Target, small ribosomal subunit protein uS11 from bacteria: MARPQRTRRDRRTARKEKKNVPTGQVHIHASFNNTIVTITDLQGNTLCWASSGSAGFKGSRKSTPFAGQLAAQSAAQTARADFNMREVDVFVKGPGPGRESSVRSVQAAGLIVRSITDITPLPHNGCRPPKKRRV

Starting binder, a 120-residue nanobody (VHH): QVQLQESGGGSVQAGGSLRLSCVASGSISSLNRMDWYRQAPGKQRELVAGIWRIGVTNYGDFVKGRFTISRDNAKNTVYLQMDSLKPEDTAVYYCAASENPRIGGSMDYWGHGTQVTVSS

Here is the predicted structure of the unmutated complex.
Amino acid sequence: MARPQRTRRDRRTARKEKKNVPTGQVHIHASFNNTIVTITDLQGNTLCWASSGSAGFKGSRKSTPFAGQLAAQSAAQTARADFNMREVDVFVKGPGPGRESSVRSVQAAGLIVRSITDITPLPHNGCRPPKKRRV
Amino acid sequence: QVQLQESGGGSVQAGGSLRLSCVASGSISSLNRMDWYRQAPGKQRELVAGIWRIGVTNYGDFVKGRFTISRDNAKNTVYLQMDSLKPEDTAVYYCAASENPRIGGSMDYWGHGTQVTVSS
Repeated sequence: MARPQRTRRDRRTARKEKKNVPTGQVHIHASFNNTIVTITDLQGNTLCWASSGSAGFKGSRKSTPFAGQLAAQSAAQTARADFNMREVDVFVKGPGPGRESSVRSVQAAGLIVRSITDITPLPHNGCRPPKKRRV
Repeated sequence: QVQLQESGGGSVQAGGSLRLSCVASGSISSLNRMDWYRQAPGKQRELVAGIWRIGVTNYGDFVKGRFTISRDNAKNTVYLQMDSLKPEDTAVYYCAASENPRIGGSMDYWGHGTQVTVSS
């Protein structure tokens, strides 16, 4: 009769080498030519990134809102998968067309967006606006 | 430093529409977040909609696509378009704004409120 043997099992079968960064930052740089999404820890150290170029878009297609969406989705998915990231503060810089759509893609990828700050410099009487009424 | 003034409230029949406006004066360019809240008699104040400076929006679950928040930077005005109104939407609606809130945090500036009444 086999007696049940109490097997002591060491549950530390692997050491976690990956960082666990549950709260971080998302930095979106939306230029006219490209959207770059960079994900950092709270100290600003880069953890992962994606761009409209790294998502496979070229030329004028890199400047579309859809290209920015895919860059944001890719970076956010990596942050969740590789760093167990759950929450982010978002910082957006630049006038490009992927601004809002990139933030919405970060949300859709499952990161909780706690705040959104537009850090694009805003002129305030320091310079005369360019003379143009165009036309 | 920021002053908020709501307008556009009033009475309407169920199924009707209203457009609320909130005009901001002062240091409006530093405001990262503007919200509409509402408070019905006997109820706690609740978020209706919010908009970040970059245009990203959030809505309370009860809105279910009936309301739209928007912003006109040239007029320093935030709007709440309310469609398909129900008697349950009867409340005082408040505009609120903050420079750098987190969602769920306190708002720095509040308007006086505007009454919305939806009759059956």

The site on uS11 combined a helical face (R99, E100, V103, R104, Q107), strand residues (D89, V92, S115, I116, T117) and the loop residues V113 and R114. Numbering is sequential along each chain, not by an antibody scheme. All structures and mutation effects here came from computational prediction, and none was measured.

## Step 1: L31F+T57Q+S106P

These mutations fell in CDR1, CDR2 and CDR3 respectively. The starting nanobody had no reliable placement on the target, so the old residues had no contacts to assign. Predicted binding was improved, and the triple mutant became the running best.

Q57 grazed target R104 and Q107, while F31 and P106 made no consistent contact. Glutamine's longer polar side chain may have suited that part of the helix, and proline may have stiffened CDR3, but the three effects could not be separated.

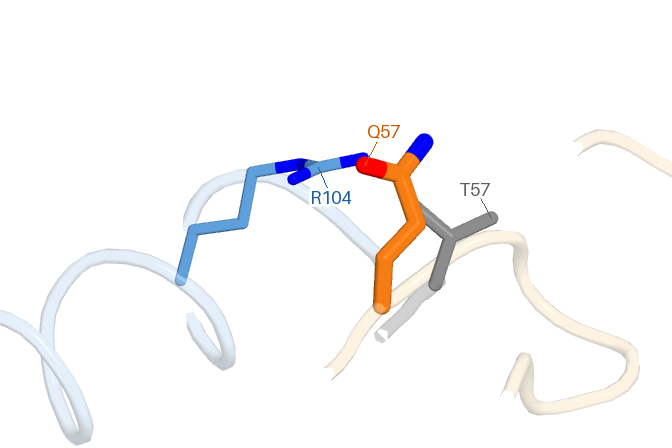
T57Q beside target R104, with the old side chain in gray, the new one in orange and the target in blue. The close-ups each come from a single predicted structure, whose polar contacts are dashed; the text counts only contacts that most of the models share.

## Step 2: N32S

In CDR1, N32 hydrogen-bonded to the backbone of target I116. Replacing it with serine gave a large predicted loss.

The model could no longer place the nanobody with confidence. Serine can also hydrogen-bond, but it is shorter and probably could not reach the same backbone group. The running best kept N32.

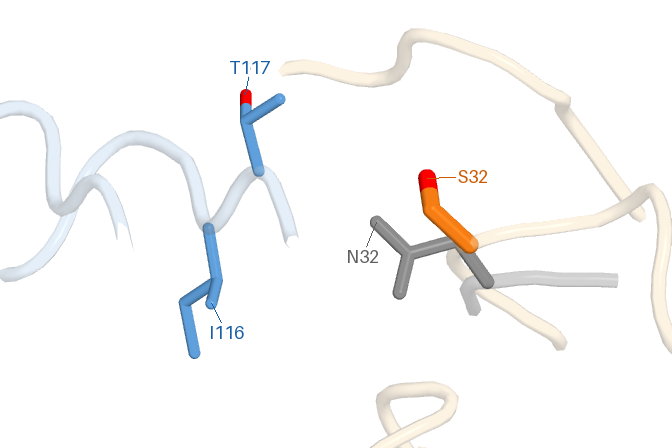
N32S with target I116 and T117.

## Step 3: I54K+V56I

Both CDR2 residues rested against target V103 and I116. Changing them together was predicted to be strongly deleterious, and neither mutation was kept.

No dependable pose remained. Lysine would have put a charge against a hydrophobic patch, and isoleucine's extra carbon may have crowded position 56. Either could have been responsible.

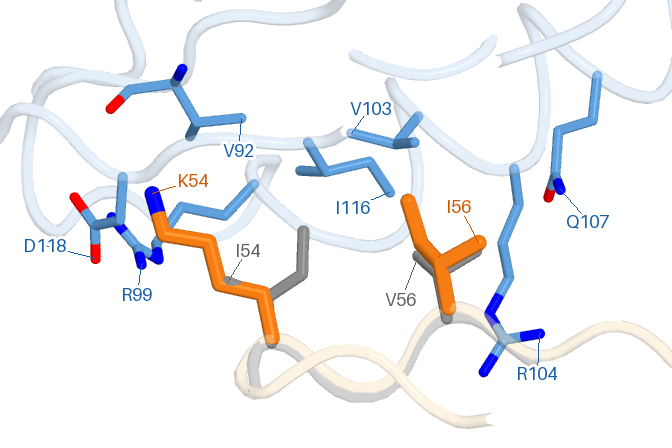
I54K+V56I overlaid on the earlier pose, with target residues including V92, V103 and I116.

## Step 4: I54D

Here I54 alone was changed, exchanging its nonpolar contact with target V103 and I116 for an acidic side chain. Predicted binding was sharply reduced.

The variant had no well-defined placement and was dropped. Although the site held several arginines, this position faced hydrocarbon, where a carboxylate would likely shed water without finding a compensating partner.

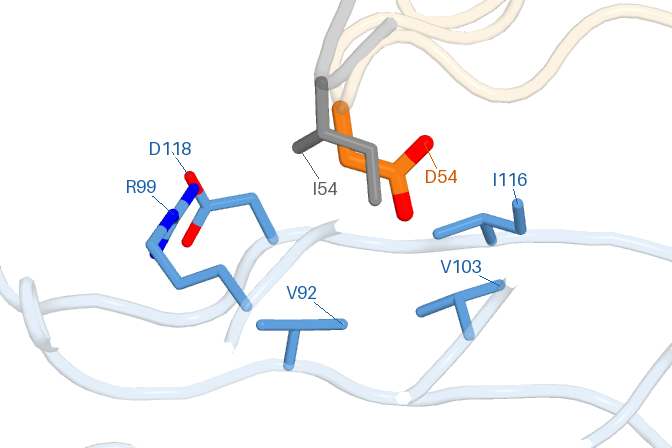
I54D overlaid on the earlier pose, near target V92, R99, V103 and I116.

## Step 5: I54N

The same isoleucine, lying against target V103 and I116, became a neutral, polar asparagine. This was predicted to be very harmful.

Again the pose was unresolved, so charge alone could not explain the aspartate result. Lysine, aspartate and asparagine all replaced a branched hydrophobic group with a polar one, suggesting that position 54 needed nonpolar packing. I54 stayed.

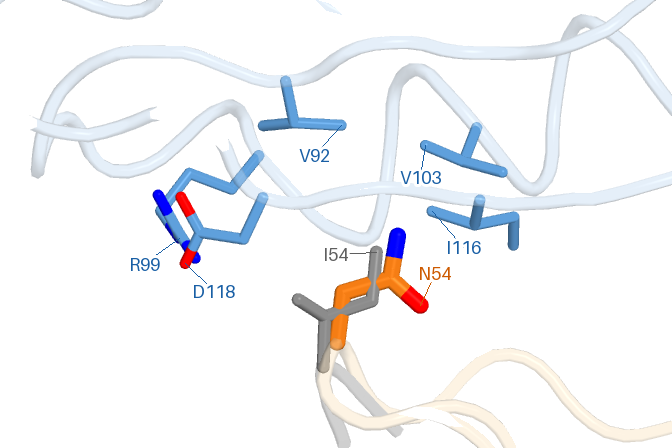
I54N overlaid on the earlier pose, near target V92, R99, V103 and I116.

## Step 6: N32Q+G55Y

N32 bonded to the target's I116 backbone, and G55 in CDR2 used its own backbone to hydrogen-bond with target R104. The pair of mutations produced a large predicted loss and was discarded.

No credible complex emerged. Glutamine kept the amide but moved it farther out, possibly spoiling the bond geometry. Tyrosine added bulk where glycine may have allowed a close approach or a tight turn. Their separate costs were unknown.

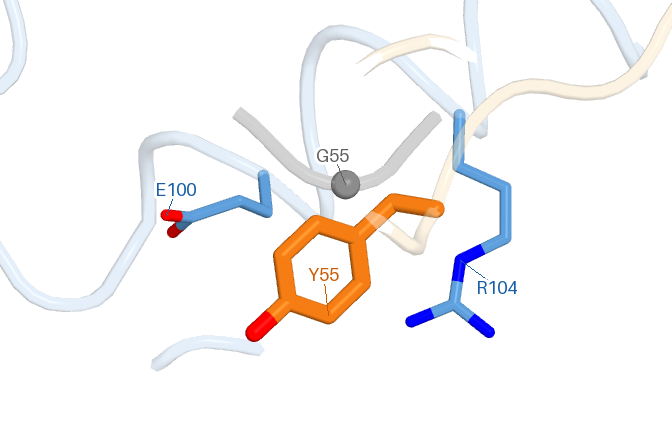
G55Y with target E100 and R104.

## Step 7: R102F

R102 in CDR3 lay against target R114, bringing like charges together. With phenylalanine there, predicted binding was greatly improved, and this became the running best.

F102 packed against target D89, R114 and S115. The mutation probably removed repulsion while supplying a flat ring, a good partner for an arginine side chain. CDR2 adjusted too: W52 gained contact with target V113, I54 traded target V103 for V92, and the Q57 backbone formed a hydrogen bond to target Q107.

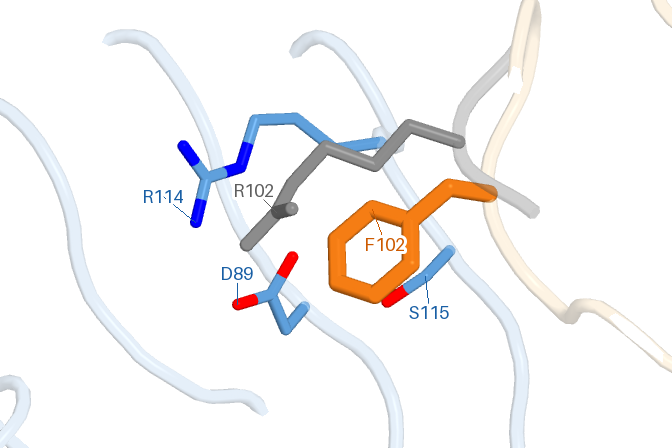
R102F with target D89, R114 and S115.

## Step 8: P101F+F102S

In CDR3, P101 touched target S115 and shared a backbone-to-backbone hydrogen bond with target I116, while F102 covered target D89, R114 and S115. The double mutation was predicted to be highly deleterious.

The binding pose became uncertain, and both original residues were retained. Moving the aromatic ring one position earlier evidently did not substitute for having it at 102. Losing proline may also have loosened the backbone pairing, though that was not tested alone.

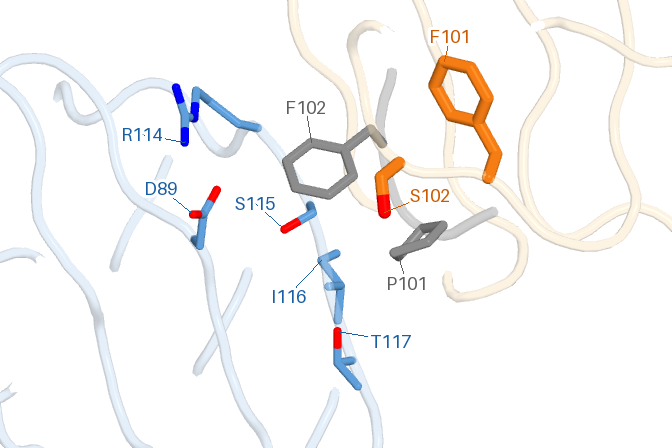
P101F+F102S with target D89 and R114 through T117.

## Step 9: N32Y+Q57W

N32 supplied its hydrogen bond to the target's I116 backbone, and the Q57 backbone bonded to target Q107. Installing aromatics at both positions reduced predicted binding substantially.

The nanobody shifted. Y32 had no consistent contact, while W57 kept the backbone bond and packed against target Q107. I54 left target V92 and I116 for V103 and a backbone bond to R104. V56 gained contact with target R104, but G55 lost its bond to that residue. The new contacts apparently did not repay the lost ones, and the running best was unchanged.

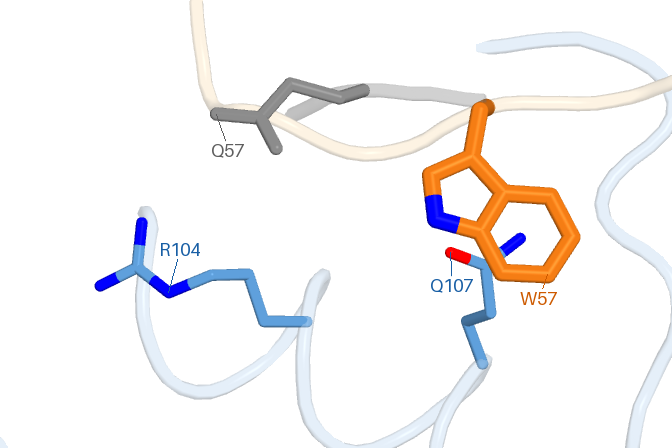
Q57W with target R104 and Q107.

## Step 10: W52L+G55Y

W52 in CDR2 spanned target V113, S115 and I116, and the G55 backbone bonded to target R104. A large predicted loss followed, so this pair was set aside.

The model found no convincing placement. Leucine is hydrophobic but probably too small to cover the same surface as tryptophan. With G55Y also present, however, the loss could not be assigned to position 52.

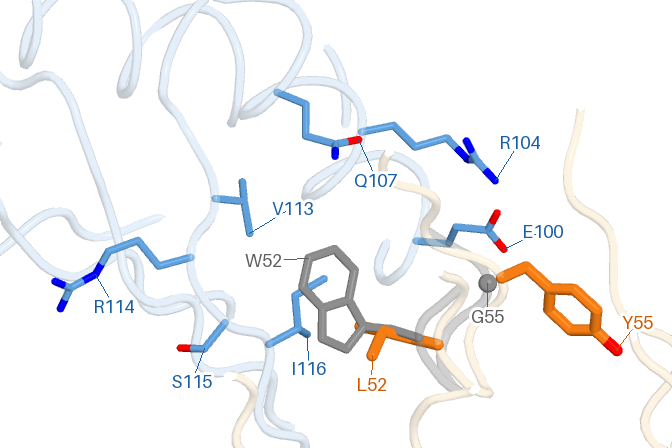
W52L+G55Y overlaid on the earlier pose, with target residues including R104, V113, S115 and I116.

## Step 11: F102V

Valine replaced the ring that sat against target D89, R114 and S115. The change was predicted to be severely harmful.

No reliable pose survived, and F102 stayed. Valine avoided charge repulsion just as phenylalanine did, so being uncharged and hydrophobic was not enough. Position 102 seemed to need reach and a broad packing surface as well.

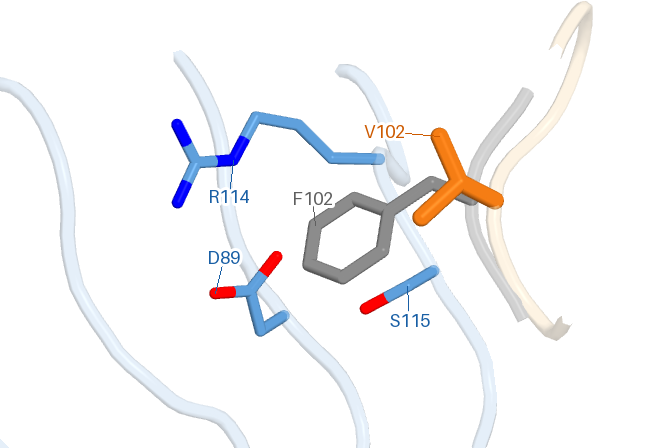
F102V with target D89, R114 and S115.

## Step 12: S98G+F102R+I103A

All three mutations lay in CDR3. S98 had no consistent target contact, F102 packed against target D89, R114 and S115, and I103 paired backbone to backbone with target R114. Predicted binding was reduced, and the combination was not adopted.

G98 also stayed clear of the target, and A103 preserved the backbone bond. R102 again put positive charge near target R114, while the binder's W52 and P101 lost their packing on target V113 and S115 respectively. The returning arginine was the likeliest cause.

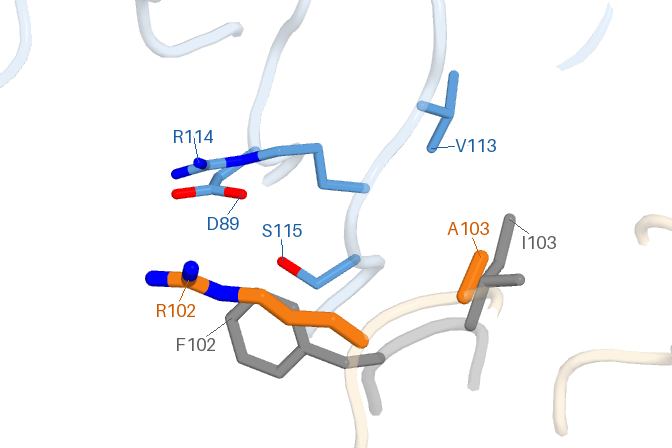
F102R+I103A with target D89, V113, R114 and S115.

## Step 13: S98G+I103A

With F102 left in place, these mutations changed the noncontacting S98 and the isoleucine whose backbone bonded to target R114. They were predicted to be beneficial, giving a new running best.

A103 kept the bond and G98 made no lasting contact, so the contacts did not explain the gain. Smaller side chains may have let CDR3 settle more easily. Because this variant differed from the previous one only at 102, it also tied that step's loss to F102R.

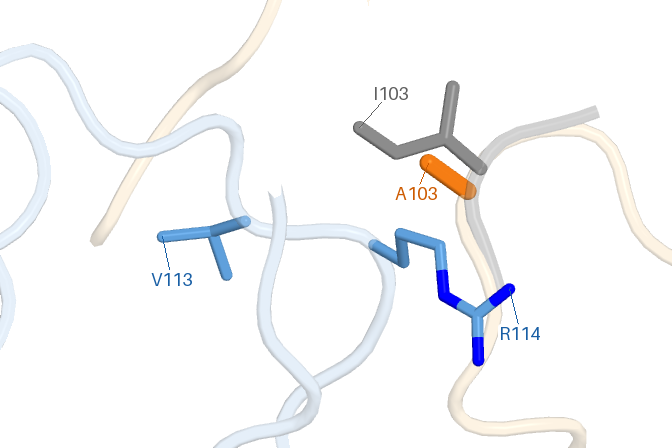
I103A with target V113 and R114.

## Step 14: V56Q

V56 in CDR2 nestled against target V103 and I116. Glutamine there brought a large predicted loss and was not carried forward.

The nanobody's placement became unreliable. A longer side chain ending in an amide was probably a poor match, in both size and polarity, for this hydrophobic patch.

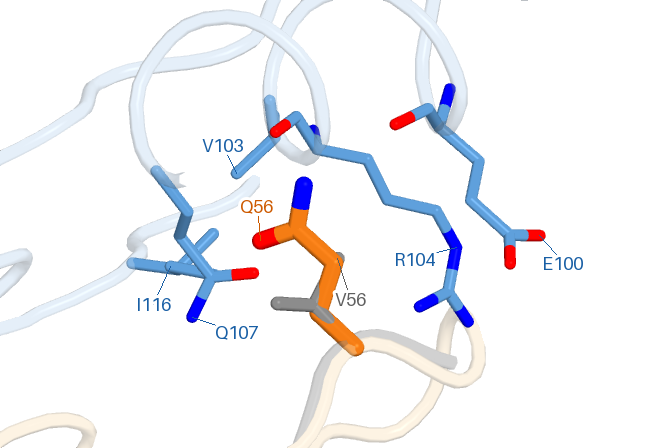
V56Q overlaid on the earlier pose, with target residues including V103, R104 and I116.

## Step 15: S30E+G55Y

S30 in CDR1 had no regular contact with the target, whereas the G55 backbone hydrogen-bonded to target R104. Predicted binding was greatly reduced, leaving the running best as it was.

No trustworthy pose was found. G55Y had now accompanied large losses with three different partners, this time one that changed a noncontacting residue. That made tyrosine the likely culprit, although it was never tried alone.

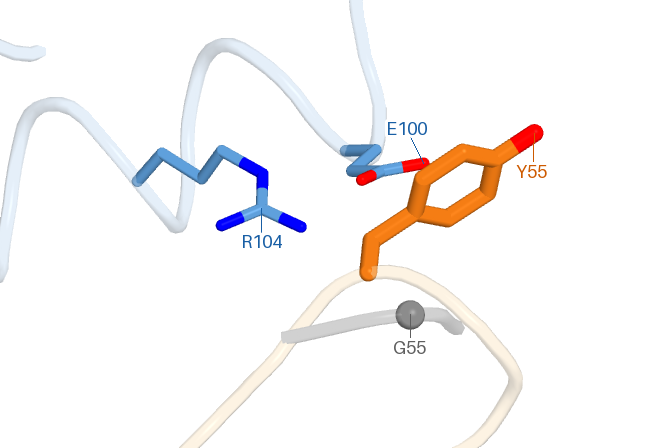
G55Y overlaid on the earlier pose, with target E100 and R104.

## Step 16: S29L+V56L

S29 in CDR1 made no consistent contact, and V56 sat against target V103 and I116. Leucine at both positions was predicted to be strongly deleterious.

L29 remained off the interface. In a shifted pose, L56 touched target R104, Q107, V113 and I116 but no longer V103, and Q57 lost a hydrogen bond that it had by then formed with target R104. The larger side chain may have displaced CDR2, consistent with the losses in the isoleucine and glutamine variants, though S29L could have contributed. Neither mutation was kept.

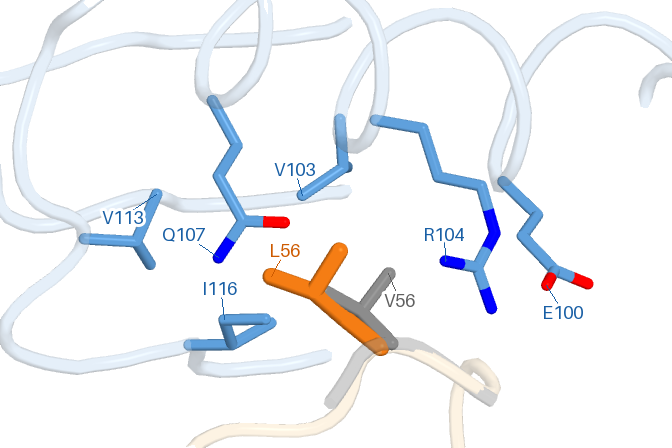
V56L with target E100, V103, R104, Q107, V113 and I116.

## The resulting design

The overall best came from step 13 and carried L31F+T57Q+S98G+R102F+I103A+S106P. Its modelled interface was confident, and its predicted binding was greatly improved over the start.

Final sequence: QVQLQESGGGSVQAGGSLRLSCVASGSISSFNRMDWYRQAPGKQRELVAGIWRIGVQNYGDFVKGRFTISRDNAKNTVYLQMDSLKPEDTAVYYCAAGENPFAGGPMDYWGHGTQVTVSS

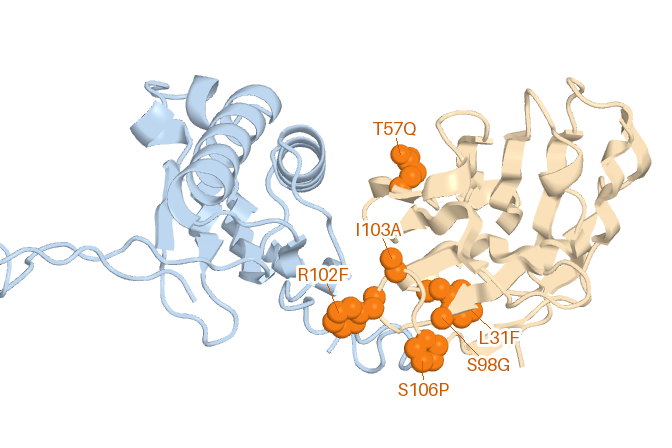
The whole final complex, with the target in pale blue, the binder in pale orange and side chains that differ from the start as orange spheres.

The predictions favored a hydrophobic CDR2 gathered around target I116. Binder W52 provided a broad ring over target V113, S115 and I116, nonpolar I54 contacted target V92, R99, E100 and I116, and compact V56 fitted against target V103 and I116. In CDR3, they favored an aromatic residue at 102, with phenylalanine covering target D89, R114 and S115.

Hydrogen bonds framed that packing. Binder N32 and the P101 backbone bonded to the target's I116 backbone, and A103 paired with the R114 backbone, a role for which alanine sufficed. On the target helix, the binder's G55 backbone and Q57 engaged R104, and the Q57 backbone reached Q107.

The predictions argued against polar residues at binder position 54, against arginine or a small side chain at 102, and against replacing N32. With less certainty, since most of those mutations came in pairs, they also favored keeping W52, G55 and P101 and avoiding anything larger than valine at 56.